The target was a nitrogen-fixing NifU domain protein from Candidatus Parvarchaeota, possibly one domain of a longer chain.

Target sequence: MEDDKFYELVELYRNPEHYGKLSKYNYSENGYSPSCGDKFSVYLDVENGIVKDASFDGKGCVISTVSLSKLCSFLIGKPLKEIEKMELKDVESLLGIEDISISRVKCATVGLDAVKKVYKEVKGS

Starting nanobody: QVQLQESGGGLVQAGGSLRLSCAASGTLDGIIAMGWYRQAPGKERELVASIIEAGIAPYADSVKGRFTISRDNAKNTVYLQMNSLKPEDTAVYYCAVEKLLEPGSGDSELYWGQGTQVTVSS

The predicted pose of the binder on its target:
């Protein structure tokens, strides 16, 4: 179980799902994590408040990359407003990791924070 | 472009302990995992333990419960605490780093240290 999680995360880092800029999107945001040196962009196609498609590109660490991949998978087909209440625990659930260390919290939440910025932009328009 | 410096090996009696350290330097973006392998004379190099930044770490069955891997991400340093050492743990221990070649490529490369000798006498 622990060994399986290691190999799962390593493989997802090598070949993340939802990697690459969408051909059609109406919102994007950048994400940065100083602790990991992460630099990502998130792309969303949001229609009538529903996330039709989501992706990201850029580079970073294992945690940030896999969390972005999993977050994109989670959001597709759902109301964007669901991001409003999401917190670190929800990201930990997506990753299947308990108790991410405090030094890694910023890596884990870089994608969540970026999508929350998109939600604020969507609300303001 | 990654350089690895191991330390902490040596001669110890069975039942004793050693702590290995490996500091990584150079171009360190894209590191997937850091770990330790070992090679005894006449045997193939085998994984001892590996760890990702989240702290998840597989171990070889032969060392579970006796060895602990850890990493200090700020120092780019990985450690191997080796307790309850046995003569069969005698080997050259190599630090290894797996690094992603390009984001999303699926390709990675392993970098190796020069090795540090651990000798466990009965």
């Amino acid at each position: 179980m622990e060994d399986d999680k290691f190999y799962e995360l390593v493989e997802l880092y090598r070949n993340p799902e939802h990697y690459g800029k969408l051909s059609k999107y109406n919102y994007s945001e950048n994400g940065y994590s100083p602790s990991c040196g992460d630099k990502f962009s998130v792309y969303l196609d949001v229609e009538n408040g529903i996330v039709k498609d989501a992706s990201f590109d850029g580079k970073g660490c294992v945690i940030s990359t896999v969390s972005l991949s999993k977050l994109c998978s989670f959001l597709i087909g759902k109301p964007l407003k669901e991001i409003e209440k999401m917190e670190l625990k929800d990201v930990e659930s997506l990753l299947g990791i308990e108790d991410i260390s405090i030094s890694r919290v910023k890596c884990a939440t870089v994608g969540l924070d970026a999508v929350k910025k998109v939600y604020k932009e969507v609300k303001g328009s | 472009q990654v350089q690895l410096q191991e330390s902490g090996g040596g001669l110890v009696q069975a039942g004793g302990s050693l702590r290995l350290s490996c500091a990584a330097s150079g171009t360190l973006d894209g590191i997937i995992a850091m770990g330790w392998y070992r090679q005894a004379p006449g045997k193939e190099r085998e994984l001892v333990a590996s760890i990702i930044e989240a702290g998840i770490a597989p171990y070889a069955d032969s060392v579970k419960g006796r060895f602990t891997i850890s990493r200090d991400n700020a120092k780019n340093t990985v450690y191997l605490q080796m307790n309850s050492l046995k003569p069969e743990d005698t080997a050259v221990y190599y630090c290894a780093v797996e690094k992603l070649l390009e984001p999303g490529s699926g390709d990675s490369e392993l970098y190796w240290g020069q090795g540090t000798q651990v000798t466990v006498s009965s």

The site combined a hydrophobic helical face, bearing target Phe6, Leu9, Val10 and Tyr13, with a neighboring patch at Cys61, Val62 and Ile63. Around them lay the charged Asp3, Arg14, Lys59 and Arg104. Both chains are numbered sequentially, without antibody conventions.

All structures and binding outcomes here came from computational prediction, and none was measured experimentally. Each variant carried one or two swaps in the nanobody and was compared with the template, the best design up to that point.

## Variant 1: Gly106→Asp

Gly106, in CDR3, formed a backbone-to-backbone hydrogen bond with target Arg14. Replacing it with aspartate was expected to hurt binding severely, and no reliable complex emerged. An acid near arginine might seem attractive, but the loop may have needed glycine's conformational freedom or small size to bring the backbones together.

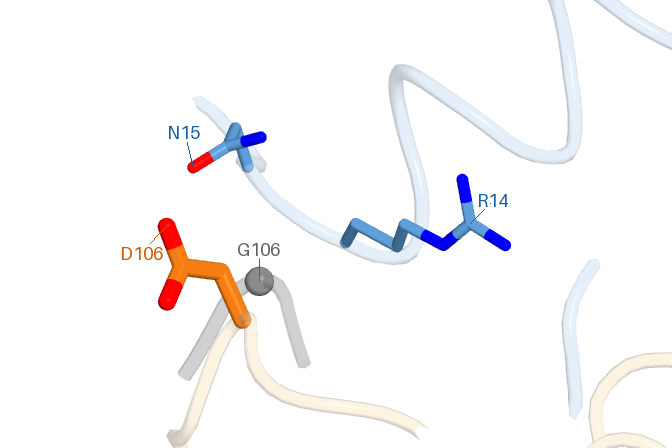
Gly106→Asp near target Arg14 and Asn15, with the old side chain gray, the new one orange and target residues blue. Only one of the repeated predictions is pictured each time, with dashes for its possible hydrogen bonds; the text counts only contacts that most of the models share.

## Variant 2: Ile51→Leu

Ile51, in CDR2, only grazed target Phe6. The swap to its isomer was expected to hurt greatly, leaving the nanobody's placement uncertain. So faint a contact did not explain this; the β-branched isoleucine may have supported the strand carrying its binding neighbors.

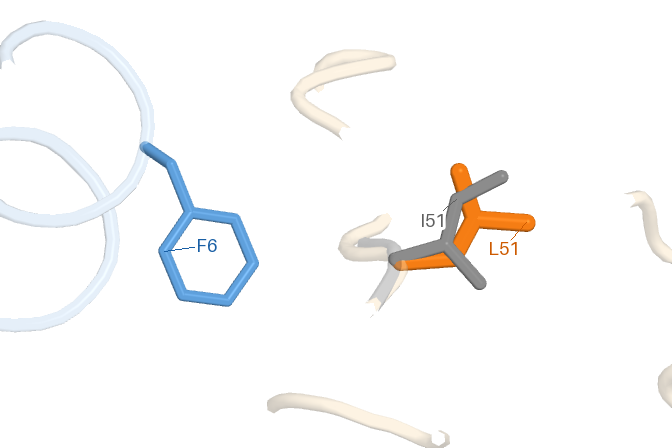
Ile51→Leu near target Phe6, overlaid on the template's pose.

## Variant 3: Ile32→Met and Glu53→Phe

Ile32, in CDR1, rested on target Val10 and Tyr13. Glu53, in CDR2, lay against target Cys61 and Ile63 and formed a salt bridge with Arg104. Together the swaps were expected to hurt badly, and the complex could not be modelled with confidence. Phenylalanine removed the charge pairing, a plausible cause, though methionine may have contributed.

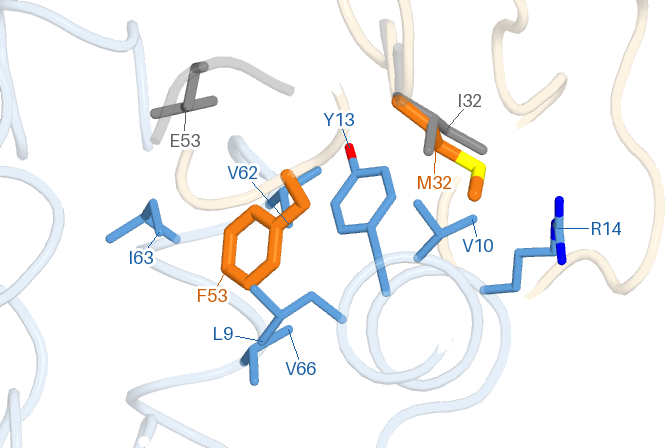
Glu53→Phe and Ile32→Met, overlaid on the template's pose, near target Val10, Tyr13, Val62 and Ile63.

## Variant 4: Ile52→Tyr and Ala54→Val

In CDR2, Ile52 contacted target Phe6 and Leu9, while Ala54 touched target Ile63. This pair was expected to hurt severely, with no dependable binding geometry. Both swaps added bulk where the surfaces already met, so crowding at either position was a likely explanation.

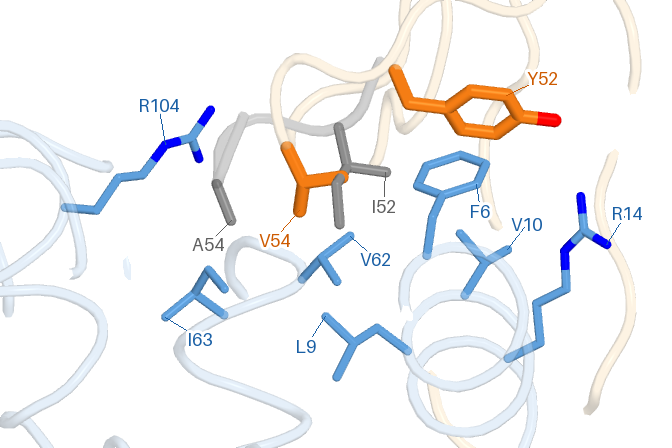
Ile52→Tyr and Ala54→Val near target Phe6, Leu9 and Ile63.

## Variant 5: Pro103→Thr

Pro103, in CDR3, leaned on target Lys59. Threonine was expected to hurt. It touched target Tyr19 instead, and losing the proline ring may have loosened the loop as well as costing the lysine contact.

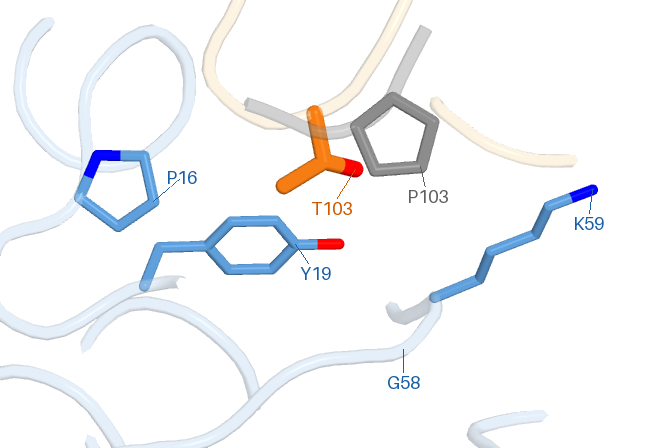
Pro103→Thr near target Pro16, Tyr19, Gly58 and Lys59.

## Variant 6: Pro58→Lys

Pro58, in CDR2, sat against target Asp3 and Phe6. Lysine was expected to make little difference, and the template stayed. The new side chain touched target Phe6 and Tyr7 but formed no salt bridge with Asp3, while nanobody Ala33 lost contact with Phe6. These gains and losses may have balanced.

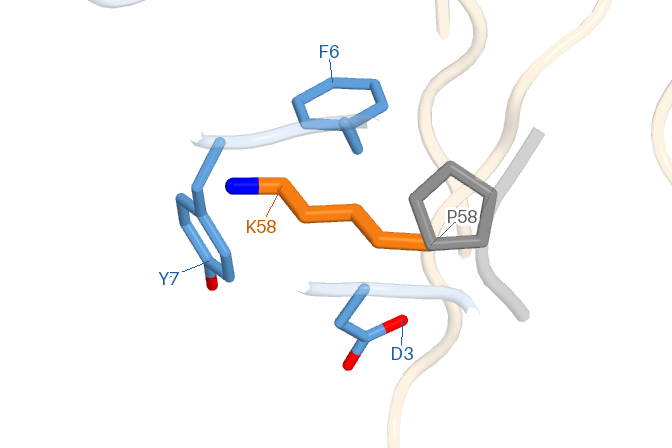
Pro58→Lys beside target Asp3, Phe6 and Tyr7.

## Variant 7: Leu100→Tyr

Leu100, in CDR3, nestled against target Tyr13 and Arg14. Tyrosine there was expected to hurt greatly, and no trustworthy arrangement was found. Aromatic rings can stack with both partners, but this one may have been too large for the space leucine filled.

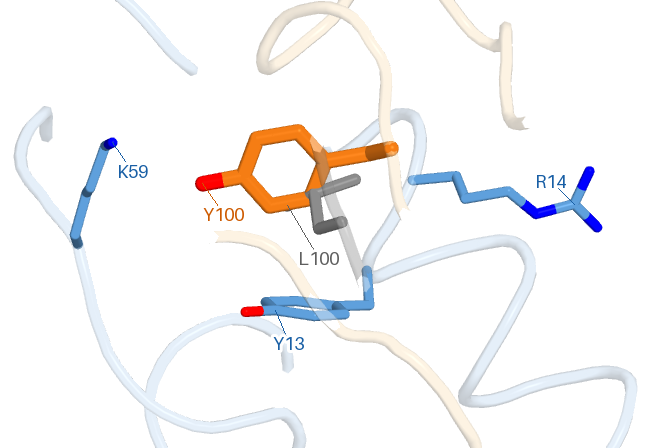
Leu100→Tyr near target Tyr13, Arg14 and Lys59.

## Variant 8: Glu53→Asp and Pro58→Ala

Glu53 paired with target Arg104 and touched Cys61 and Ile63; Pro58 met target Asp3 and Phe6. The two swaps were expected to help, and this variant became the template.

Asp53 kept the salt bridge and both contacts, added packing against target Val62 and Arg104, and hydrogen-bonded to the Ile63 backbone. Ala58 added target Tyr7. Elsewhere, nanobody Ile56 reached target Lys5, while nanobody Tyr59 made a backbone hydrogen bond, and Lys64 a salt bridge, with target Asp3. The shorter acid and smaller residue at 58 may have let CDR2 settle closer, but neither swap was tested alone.

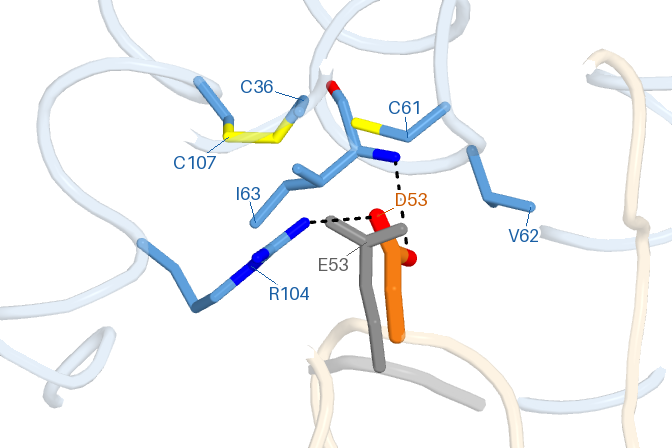
Glu53→Asp among target Cys61, Val62, Ile63 and Arg104.

## Variant 9: Leu101→Val

Leu101, in CDR3, had no lasting contact with the target. Valine was expected to leave binding about unchanged and was not retained. It too stayed clear of the target, which probably explained the indifference.

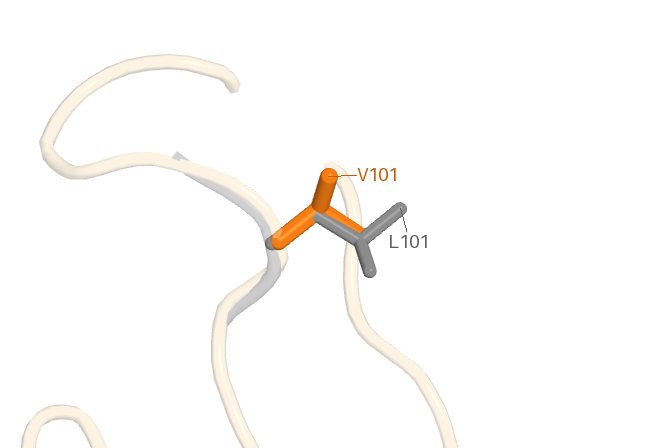
Leu101→Val, with no target residue close enough to draw.

## Variant 10: Ile32→Thr and Ile56→Thr

Ile32 lay on target Val10 and Tyr13, and Ile56, in CDR2, on target Lys5 and Phe6. The combination was expected to hurt severely, and the model gave no convincing complex. Threonine preserved β-branching but was smaller and more polar. Lost hydrophobic packing was a plausible cause, though this variant could not show at which position.

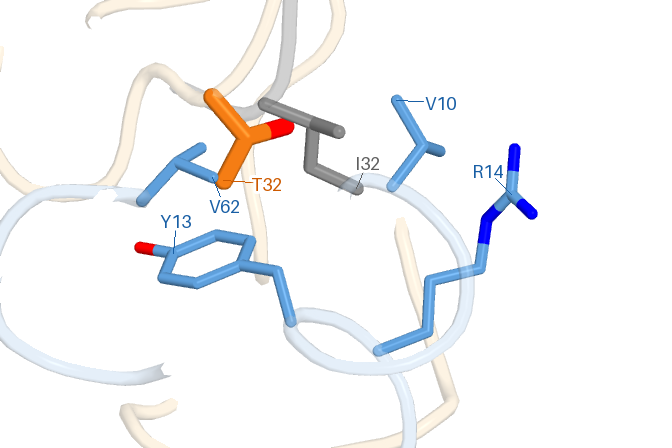
Ile32→Thr, overlaid on the template's pose, near target Val10, Tyr13, Arg14 and Val62.

## Variant 11: Ala33→Ser

Ala33, in CDR1, touched target Phe6. Serine was expected neither to help nor to hurt, so alanine remained. Ser33 kept the contact, suggesting room for a small hydroxyl. Nanobody Asp53 lost its packing on target Val62 and Ile63 and its hydrogen bond to the latter, so these were apparently dispensable.

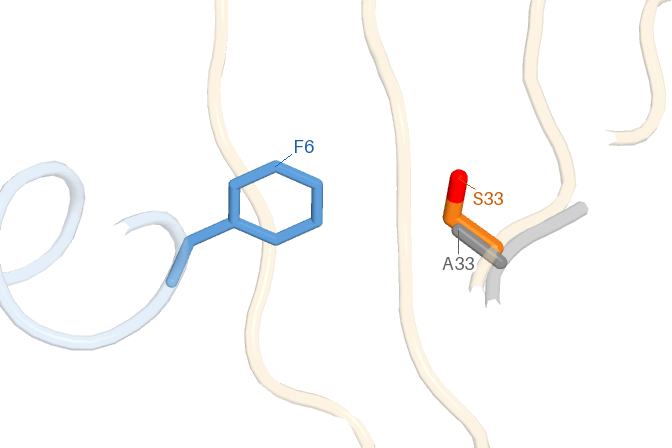
Ala33→Ser beside target Phe6.

## Variant 12: Gly30→Leu

Gly30, in CDR1, merely brushed target Tyr13. Leucine was expected to help, and the swap entered the template.

Leu30 packed against target Lys59, and nanobody Ser108 gained a hydrogen bond to target Arg14, although Asp53 gave up its Val62 contact and its bond to the Ile63 backbone. Lysine carries a long hydrocarbon stem beneath its charge, and covering that stem probably supplied packing that glycine could not.

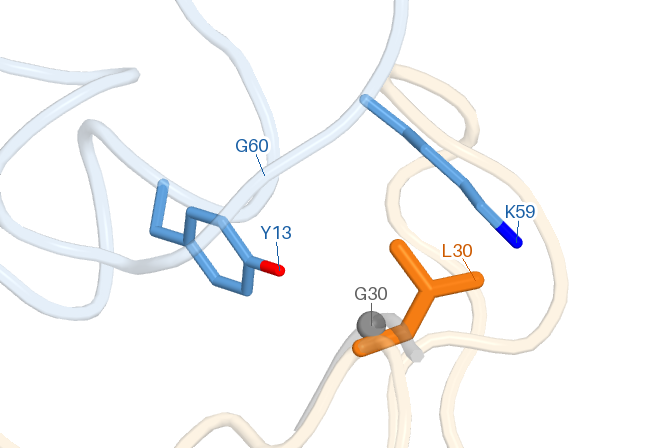
Gly30→Leu near target Tyr13, Lys59 and Gly60.

## Variant 13: Ile32→Phe and Ile52→Arg

Ile32 now touched target Val10, Tyr13 and Arg14, while Ile52 lay on target Phe6 and Leu9. These swaps were expected to hurt greatly, and the binding mode became uncertain. Both enlarged residues on the hydrophobic face, and arginine also brought a charge that would be costly to bury. Either could have been responsible.

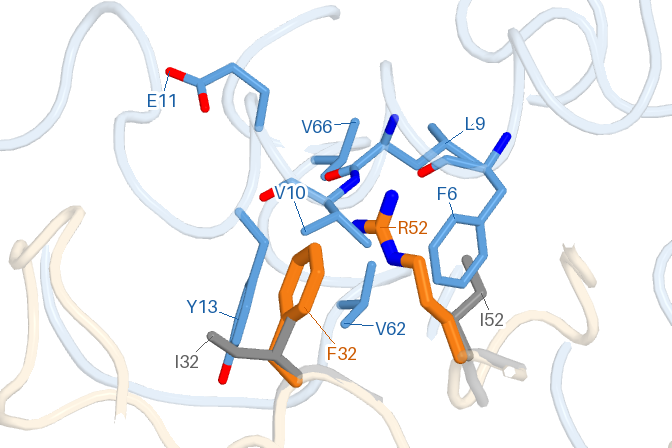
Ile52→Arg and Ile32→Phe, overlaid on the template's pose, near target Phe6, Leu9, Val10 and Tyr13.

## Variant 14: Ile32→Thr and Ala58→Val

Ile32 contacted target Val10, Tyr13 and Arg14; Ala58 contacted target Asp3, Phe6 and Tyr7. The pair was expected to have little net effect and was set aside.

Thr32 held Val10 and Tyr13 but not Arg14, and Val58 kept all of alanine's partners. Nanobody Ala33 lost target Phe6, and Ser108 its hydrogen bond to Arg14. Tolerance of Thr32 here pointed toward Ile56→Thr as the problem in variant 10, although Leu30 or Val58 might have compensated.

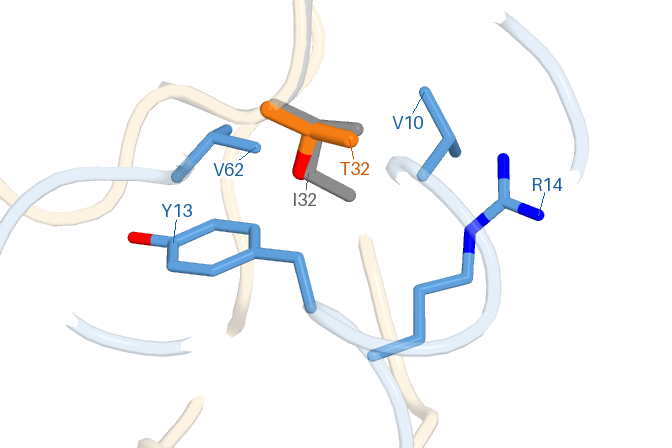
Ile32→Thr near target Val10, Tyr13, Arg14 and Val62.

## Variant 15: Tyr59→Phe and Leu100→Ile

Tyr59, in CDR2, had only marginal contact with target Asp3 in this template, and Leu100 rested on target Tyr13 and Arg14. Jointly, the swaps were expected to hurt.

Phe59 made a backbone hydrogen bond to Asp3 and Ile100 kept both partners, but nanobody Pro103 lost target Lys59. Isoleucine's different branching may have shifted CDR3, though an effect of the missing tyrosine hydroxyl could not be excluded.

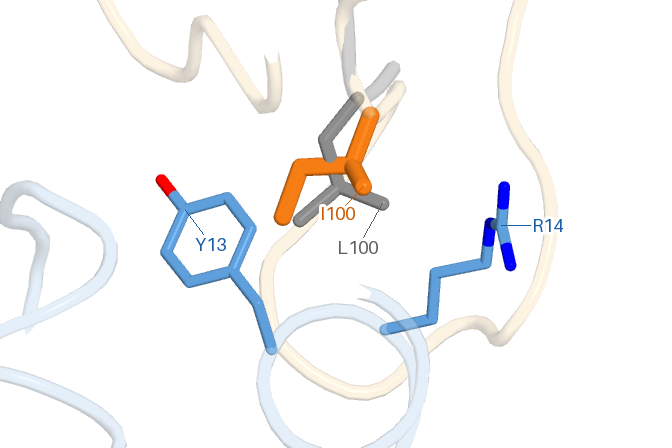
Leu100→Ile beside target Tyr13 and Arg14.

## Variant 16: Leu110→Tyr

Leu110, in CDR3, made no persistent contact with the target. With tyrosine, binding was expected to stay much the same, and the template stood. The ring found no steady partner either, presumably because it lay outside the interface.

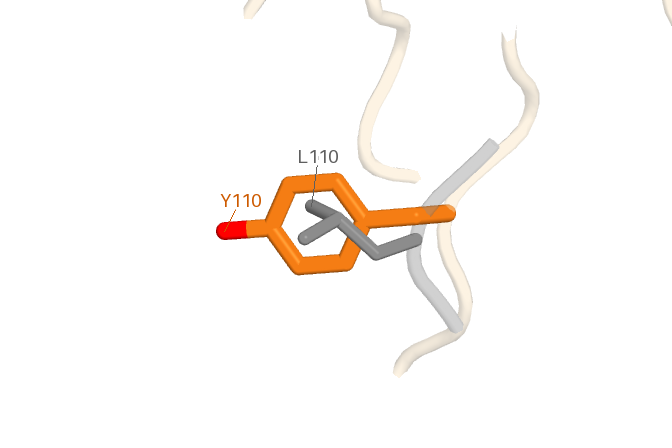
Leu110→Tyr, with no target residue near enough to show.

## What the predictions favored

The best design was variant 12, carrying Gly30→Leu, Glu53→Asp and Pro58→Ala. Its interface was modelled with confidence, and it was predicted to bind far better than the starting nanobody.

Final sequence: QVQLQESGGGLVQAGGSLRLSCAASGTLDLIIAMGWYRQAPGKERELVASIIDAGIAAYADSVKGRFTISRDNAKNTVYLQMNSLKPEDTAVYYCAVEKLLEPGSGDSELYWGQGTQVTVSS

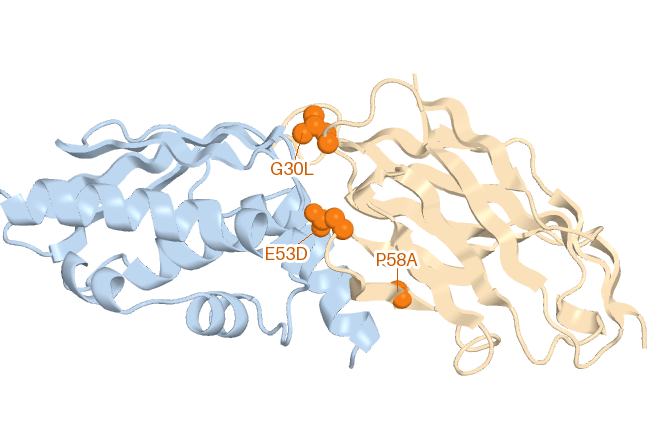
The final complex, with the target pale blue, the nanobody pale orange and side chains differing from the start as orange spheres.

The predictions favored compact, mostly aliphatic side chains over the target's helical face. Nanobody Ala33, Ser50, Ile52, Ile56 and Ala58 surrounded target Phe6, while Ile32 covered Val10 and Tyr13, Leu100 met Tyr13 and Arg14, and Ala54 touched Ile63. Position 58 accepted varied side chains, position 33 accepted serine, and position 32 took threonine in one setting.

Around this core, the modelled interface paired charges: nanobody Asp53 with target Arg104, Glu98 with Arg14, Asp29 with Lys59, and framework Lys64 with Asp3. Target Lys59 also offered packing surface to nanobody Leu30 and Pro103, and Arg14 took hydrogen bonds from Ser108 and the Gly106 backbone. Swaps at nanobody positions 101 and 110 offered no predicted gain.

The predictions argued against disturbing nanobody Ile51, Pro103 or Gly106, and against tyrosine at 100. Less certainly, because the swaps came in pairs, they disfavored extra bulk at 32, 52 or 54, a polar residue at 56, and loss of the acid at 53.